A minibinder against an arsenate reductase family protein

The surface under study lay across several strands of an arsenate reductase family protein from Puniceicoccales. It offered hydrophobic side chains and exposed backbone, with loops and positively charged residues around the edges.

Target sequence: MKQEGNYSGETKGIVSLYGKAGCQGNARQVKQLKSAGYVVQFIDLLSRKLEASELTKFTSDRPLHDCVNQRAPLITSGEFDPSTLDEDDLLQAMVENPILIKRPLLFYRGHFACGFDHPLVEQLLGETPPELGCQKHDACNHN

Starting binder, 63 residues: QYYEGLSSEAQRLFREFIRRARRADIEEIHRLAEELIERLRRMGYSAKDAQKAVKEVLEKELQ

The two are predicted to dock like this:
């Protein structure tokens, strides 16, 4: 039986967030997690150089094409079209070009996630829609 | 750094953690960090103090 984190002095645990240095969206996500009481480790996805077997752990619970960063310069320029690749070729492309990976990747207490829209994030930030909805629906934002 | 204000034994545990974590994958880093937090608590540090110290190390030493 575990102790719940409602008590003063309880830890909420460690979240590792793989993002891009200088990305304002990833920086805001880190701040959200820290404000919720988590210890956050930021990892630079572009320099960490995940292998295919590692990346698959983050992406395996959703279609791989949904784990592509559609804003990557290769894609927005028209140079690269991920929709033409099967999953094996797409996975290899993402490993070779980490900018293609949808950010953030997250790890928390054995749970892997790709994207800040993943259900894990709702669990981490709480189940209160107005807080997330305000940031997602309110024109005060931004992103 | 937060851990440098802790006892000599706690500082040794943090240095061992950093050395091991730099060679570890994400699952092992988290296991080592949770183990470190528990060891600090057994030494008498609050969960809050242990978390703060680990947070500092993760943000400053393991990027």
């Amino acid at each position: 039986m575990k102790q719940e984190g409602n008590y003063s002095g309880e830890t909420k645990g460690i979240v590792s967030l793989y993002g891009k240095a200088g990305c304002q969206g990833n920086a805001r996500q880190v701040k959200q997690l820290k404000s919720a009481g988590y210890v956050v480790q930021f990892i630079d996805l572009l320099s960490r150089k995940l292998e295919a077997s590692e990346l698959t752990k983050f992406t395996s619970d959703r279609p791989l094409h949904d784990c592509v960063n559609q804003r990557a310069p290769l894609i927005t320029s028209g140079e690269f079209d991920p929709s033409t690749l099967d999953e094996d070729d797409l996975l290899q492309a993402m490993v070779e070009n980490p900018i293609l990976i949808k950010r953030p990747l997250l790890f928390y207490r054995g749970h892997f996630a790709c994207g800040f829209d993943h259900p894990l994030v709702e669990q981490l930030l709480g189940e209160t829609p107005p807080e997330l909805g305000c940031q997602k629906h309110d024109a005060c934002n931004h992103n | 750094q937060y851990y440098e204000g802790l006892s000599s034994e706690a500082q040794r545990l943090f240095r061992e953690f950093i050395r091991r974590a730099r060679r570890a994958d994400i699952e092992e880093i988290h296991r080592l960090a949770e183990e470190l937090i528990e060891r600090l608590r057994r030494m008498g540090y609050s969960a809050k103090d242990a978390q703060k110290a680990v947070k500092e190390v993760l943000e400053k030493e393991l990027q």

The binder's second helix covered target I14, S16, F107 and F112 and formed salt bridges with K57 and R109. Its third helix lay against target T11, K34, V39 and Q41. Nothing was measured in the laboratory: all structures and binding effects were computed predictions. At each step, a script made substitutions in the best design so far, the incumbent. Substitutions always name binder residues.

Step 1. I26Y with Q51H sent computed binding sharply down. Binder I26 had rested on target S16, F107 and F112, while binder Q51 had lain against T11 and V39 and hydrogen-bonded to the G37 backbone. The variant could not be placed reliably. Either new ring may have fitted poorly, and the starting design stayed.

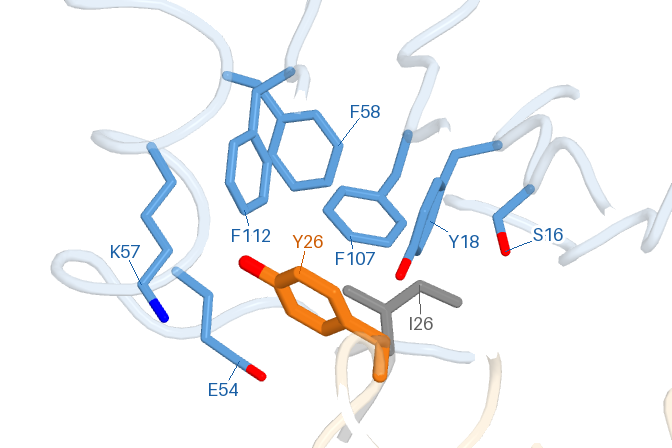
I26Y near target S16, F107 and F112, with the old side chain gray, the new one orange and target residues blue. Here and below, any dashes link polar atoms that lie close in one sampled model; only those that persist from model to model count as bonds in the text.

Step 2. With E34I and Q63M, the binder was predicted to bind more weakly. Binder E34 had formed a salt bridge with target R109, whereas the uncharged isoleucine found no lasting partner. Position 63 made no stable contact before or after, so the lost charge pair was the likelier cause.

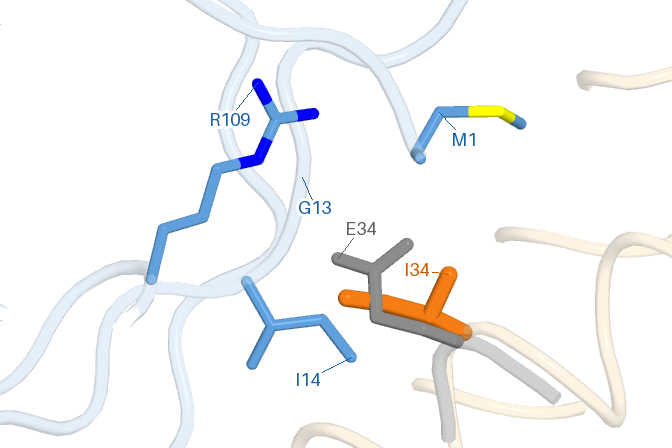
E34I beside target G13, I14 and R109.

Step 3. H30V and L58F made the modelled interface deteriorate badly. Binder H30 had hydrogen-bonded to target S16 and the I14 backbone while touching I14, V15 and F107. Binder L58 had leaned on I14 and Q41. No dependable pose emerged. Valine's side chain cannot form hydrogen bonds and phenylalanine needs more room than leucine, so either could have been responsible.

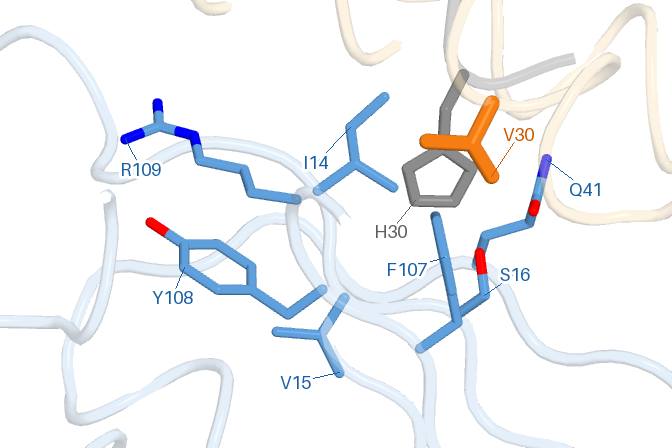
H30V among target I14, V15, S16 and F107.

Step 4. H30Q and Q51G raised computed binding greatly, and this design became the incumbent. Binder Q30 kept histidine's hydrogen bonds to target S16 and the I14 backbone and added bonds to the backbones of F107 and R109. A flexible amide, both donor and acceptor, seemed well suited to that polar site. Binder G51 gave up glutamine's contacts and only grazed V39, perhaps letting the helix settle differently. Binder E34 and E59 also gained hydrogen bonds to the target backbone, at I14 and F42 respectively. The credit belonged to the pair.

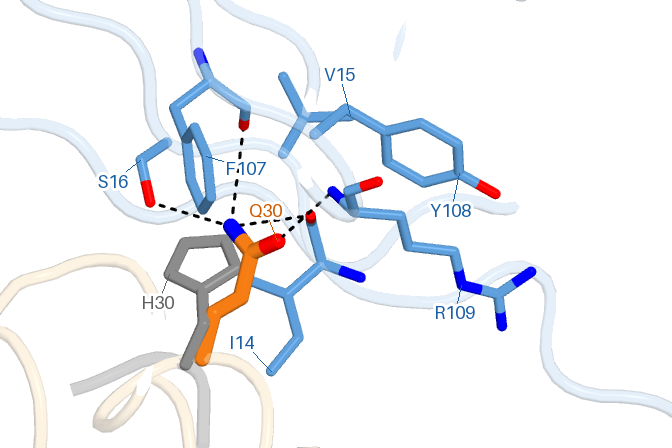
H30Q with target I14, S16, F107 and R109.

Step 5. After I26F and E59L, predicted binding was much weaker. Binder I26 had sat against target F107 and F112, and binder E59 had touched Q41 and bonded to the F42 backbone. The model no longer settled on a trustworthy arrangement. Leucine could not supply a side-chain hydrogen bond, and the ring at 26 may have crowded its aromatic neighbours.

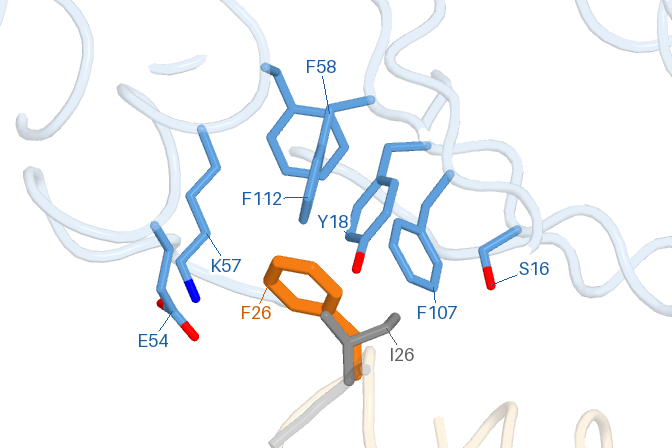
I26F near target F58, F107 and F112.

Step 6. E34I and R41K brought a large fall in computed binding. Binder E34 had nestled against target G13, I14 and R109, bonding to the I14 backbone and pairing with the arginine's charge. Isoleucine merely brushed I14. Binder R41 had touched T11 and bonded to the backbones of Y7 and G9, but lysine only skimmed E10, and the binder shifted. Keeping a positive charge evidently did not preserve the contacts of arginine's broad guanidinium group.

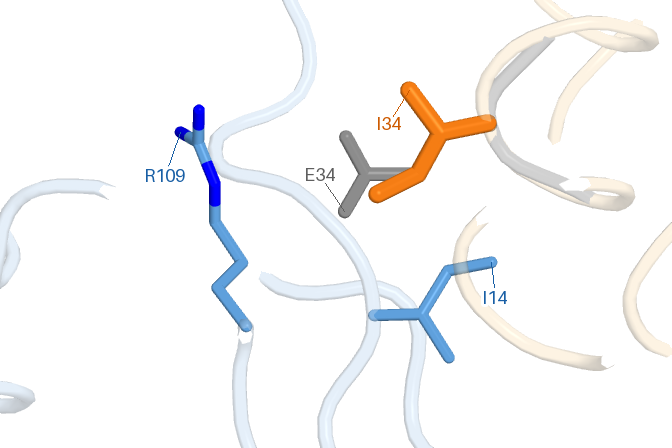
E34I near target I14 and R109, with the old binder laid onto the new pose.

Step 7. The modelled interface deteriorated markedly with S46T and K55D. Binder K55 had touched target V40 and sat near the like charge of target K34, and aspartate turned that pairing into a salt bridge. However, the pose moved. Binder E27 lost its bridge to K57, and binder E34 lost its hold on the I14 backbone and its packing against R109. Position 46 had no lasting contact in either form. The local gain may have been outweighed by these distant losses.

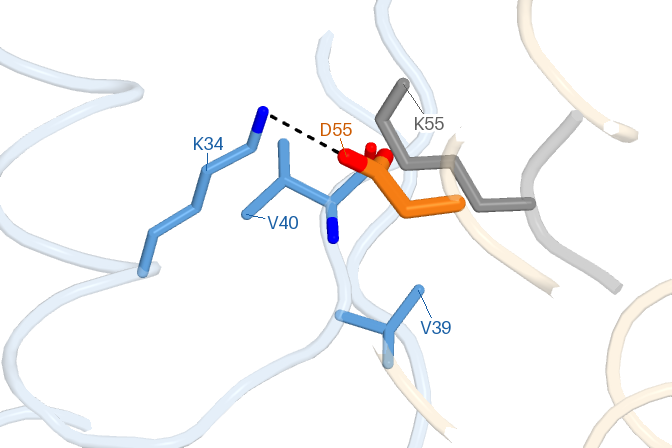
K55D beside target K34, V39 and V40.

Step 8. E34T together with R41E drove computed binding far down. The short threonine made only glancing contact with target I14 and R109, without glutamate's hydrogen bond or salt bridge. Glutamate at binder position 41 hovered by target G9, E10 and T11, lacking the donors arginine had offered the loop's backbone. The bridge from binder E27 to target K57 also disappeared.

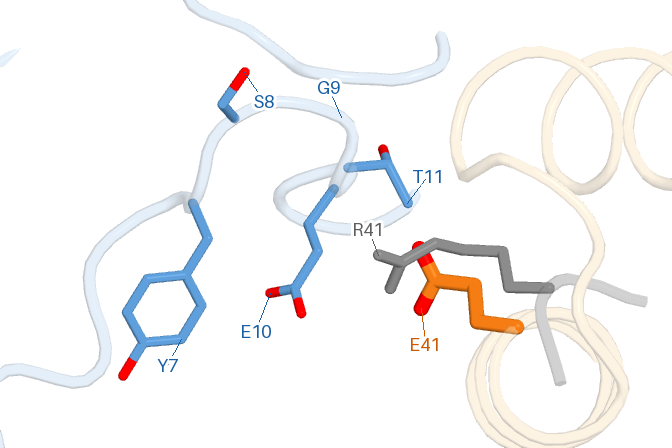
R41E along the target loop from Y7 to T11.

Step 9. A binder carrying Q30L and E38R was predicted to bind far more weakly. Binder L30 still touched target I14 and F107, but all of glutamine's hydrogen bonds were gone, as was the bond from binder E34 to the I14 backbone. Binder R38 reached T11, where glutamate had made no stable contact, but approached the positive R109. Unpaired polar groups and charge repulsion were both plausible costs.

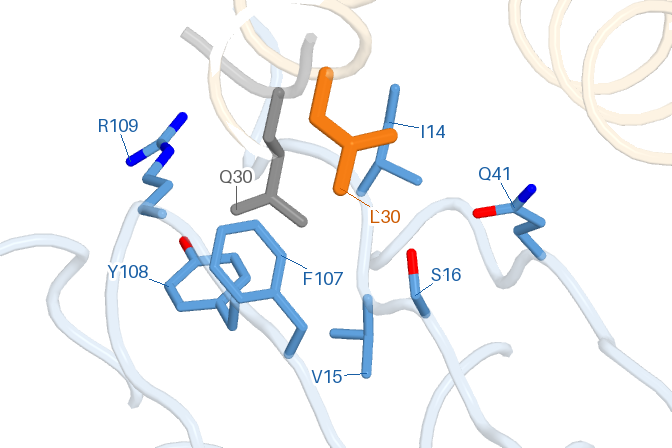
Q30L among target I14, S16, F107 and R109.

Step 10. I37L and E38A improved the modelled interface, and both were carried forward in a new incumbent. Binder I37 had rested on target I14, whereas leucine, branching farther from the backbone, met T11. Alanine replaced an unengaged glutamate and lightly touched G9. Binder K55 came to lie against target K34, while binder R41 lost its bond to the G9 backbone. A better fit to the loop was possible, though these contacts did not clearly explain the gain.

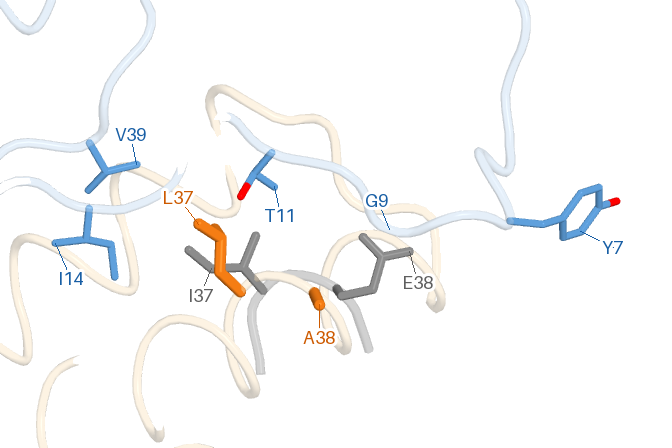
I37L and E38A near target G9, T11 and I14.

Step 11. Computed binding dropped steeply with G51Y and E59N. Where glycine had hardly met target V39, tyrosine pressed on T11 and V39 and bonded to the K12 backbone. Binder N59 kept the F42 backbone bond and added one to V40, but lost glutamate's packing on Q41 and F42. The binder moved, drawing its I26 away from target E54 and F58 and breaking the bond between its E34 and target I14. Tyrosine's bulk may have forced that displacement.

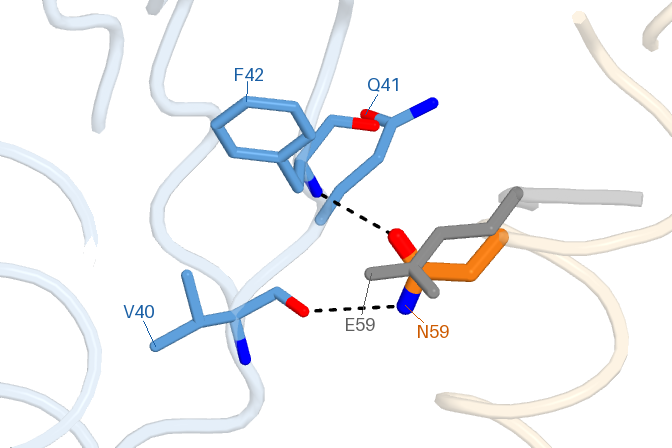
E59N beside target V40, Q41 and F42.

Step 12. A33G and Q63L left computed binding about level, so the incumbent stayed. Binder position 33 barely reached target I14 with either residue. The terminal Q63 had bonded to the target's F42 backbone and touched I43, which leucine only brushed. The backbone of binder L58 meanwhile gained a bond to target Q41. Either that compensated, or the terminal contact mattered little.

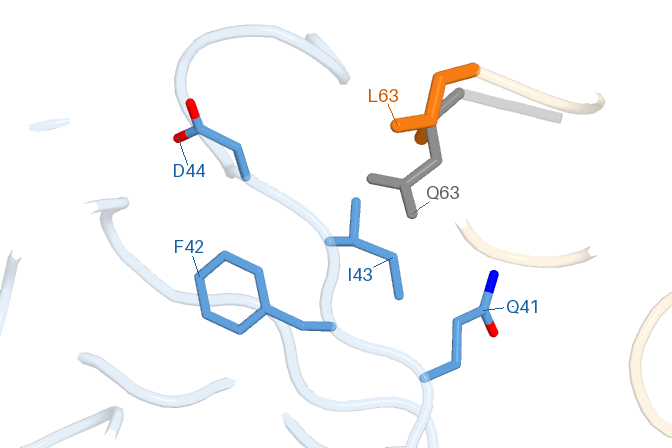
Q63L near target F42 and I43.

Step 13. With A38G and R42K, predicted binding was essentially unchanged, and neither was kept. Glycine grazed target G9 as alanine had, and lysine lay against G9 as arginine had. Binder I26 picked up target F112, while binder K55 slipped off target K34. These positions beside the loop appeared to tolerate conservative changes.

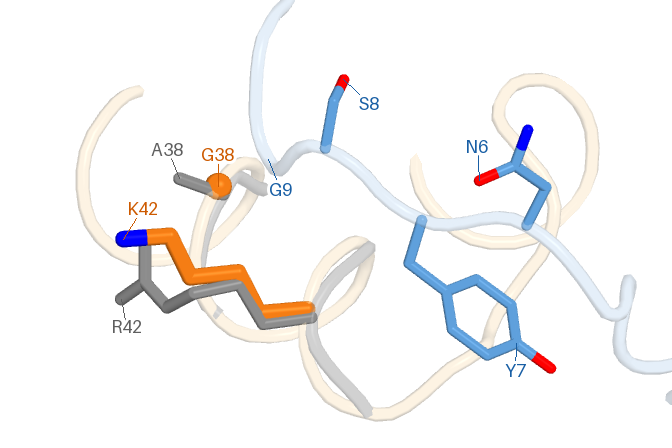
R42K and A38G beside target Y7, S8 and G9.

Step 14. I26F and K55Q made the modelled interface deteriorate severely. Binder F26 kept isoleucine's contacts with target F58 and F107 and exchanged E54 for F112. Binder Q55 removed the like-charge pairing with target K34 and also touched V39. Yet binder E59 lost its packing on Q41 and F42 and its backbone bond to the latter. Changes that looked reasonable locally may have unseated the third helix.

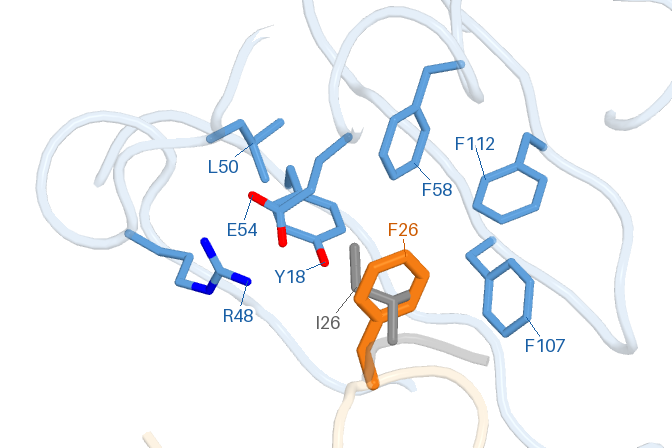
I26F among target E54, F58, F107 and F112.

Step 15. Q30H and G51Q, which restored two starting residues, lowered computed binding. Histidine kept the bonds to target S16 and the I14 backbone but not those to F107 and R109, and binder Q51 again leaned on T11 and V39. Binder E34 lost its I14 backbone bond, and binder I26 traded target E54 and F58 for F112. This supported step 4 without separating its two substitutions.

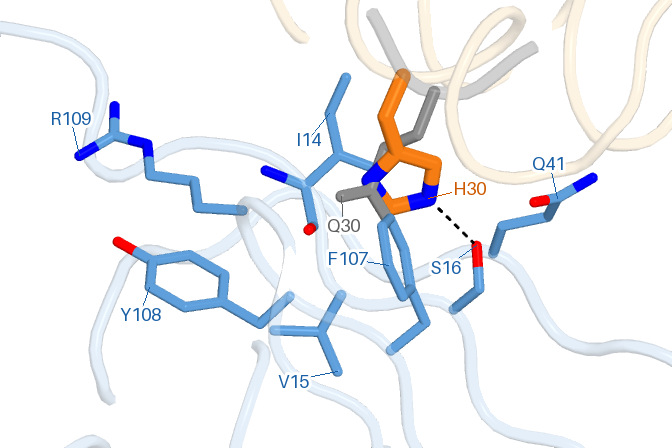
Q30H with target I14, V15, S16 and F107.

Step 16. Q30R and L58F gave much weaker predicted binding. Binder Q30 had held its hydrogen-bond network around target I14, S16, F107 and R109, and binder L58 had rested on I14 and Q41. The variant had no reliable placement. Arginine may have been too long and too positive beside R109, but L58F had also featured in step 3 and remained a suspect.

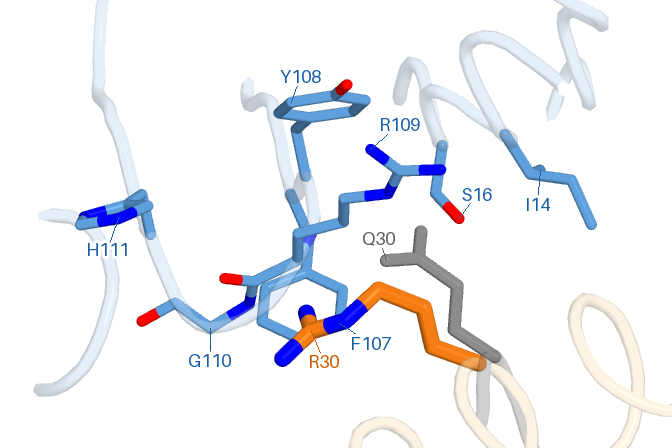
Q30R near target I14, S16, F107 and R109, with the variant laid onto the earlier design's pose.

Step 17. R15E and E56D made no appreciable difference to computed binding, and the incumbent remained. Neither binder position, in the first and third helices respectively, engaged the target consistently before or after, which probably explained why even a charge reversal was tolerated. Binder K55 lost its packing on target K34 at no evident cost.

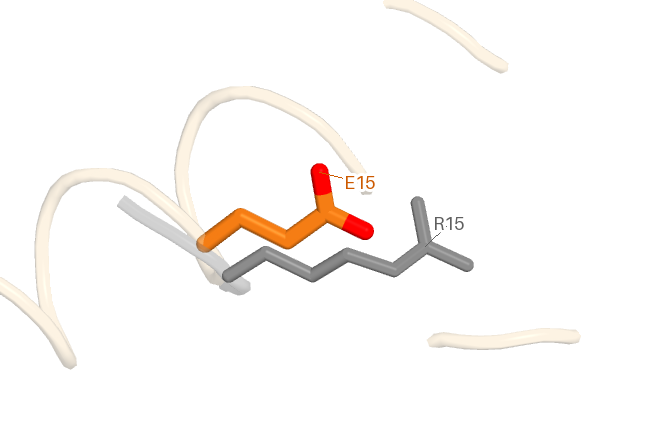
R15E, with no target residue close enough to be drawn.

Step 18. Under E34R and K55T, computed binding went down heavily. Binder E34 had paired with target R109 and bonded to the I14 backbone, while binder K55 had lain against target K34. No convincing pose was found. Arginine would have set like charges together where a salt bridge had been, though threonine's share could not be separated.

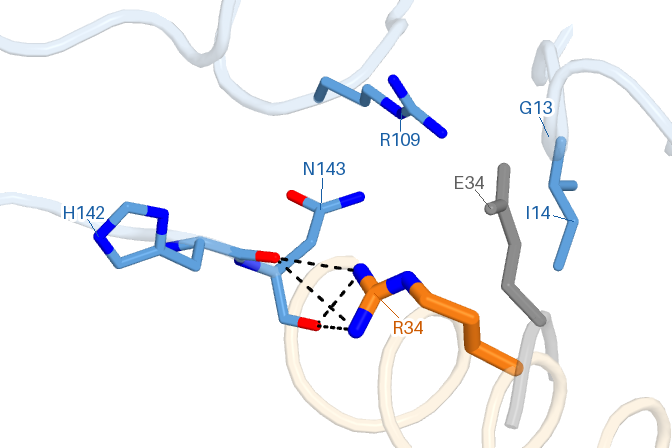
E34R near target G13, I14 and R109.

The best design overall came from step 10 and carried H30Q, I37L, E38A and Q51G. Its interface was modelled with confidence, and it was predicted to bind far more tightly than the starting design.

Final binder: QYYEGLSSEAQRLFREFIRRARRADIEEIQRLAEELLARLRRMGYSAKDAGKAVKEVLEKELQ

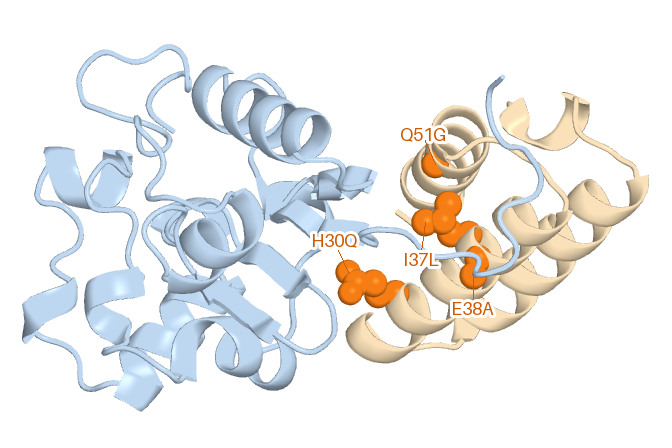
The whole final complex, with the target pale blue, the binder pale orange and side chains that differ from the start as orange spheres.

What did this target want? Substitutions always came in pairs, so each preference was an inference. The predictions favored a polar centre: glutamine at binder position 30, bonding to target S16 and the backbones of I14, F107 and R109, and glutamate at 34, engaging R109 and the I14 backbone. Around it, they favored aliphatic side chains, with binder I26 on target E54, F58 and F107, and binder L58 on target I14 and Q41. At the edges, binder E27 paired with target K57, and binder E59 bonded to the target's F42 backbone. Along the target's G9 to T11 loop, the preferred binder residues were leucine at 37, a small residue at 38 and arginine at 41, with glycine at 51 near target V39.

The predictions argued against aromatic rings at binder positions 26, 51 and 58, and against hydrophobic or positive replacements at 30 and 34. Every variant that replaced binder K55 also fared worse, despite that lysine's like-charged neighbour. An attractive new contact was not enough when the binder lost its hold elsewhere.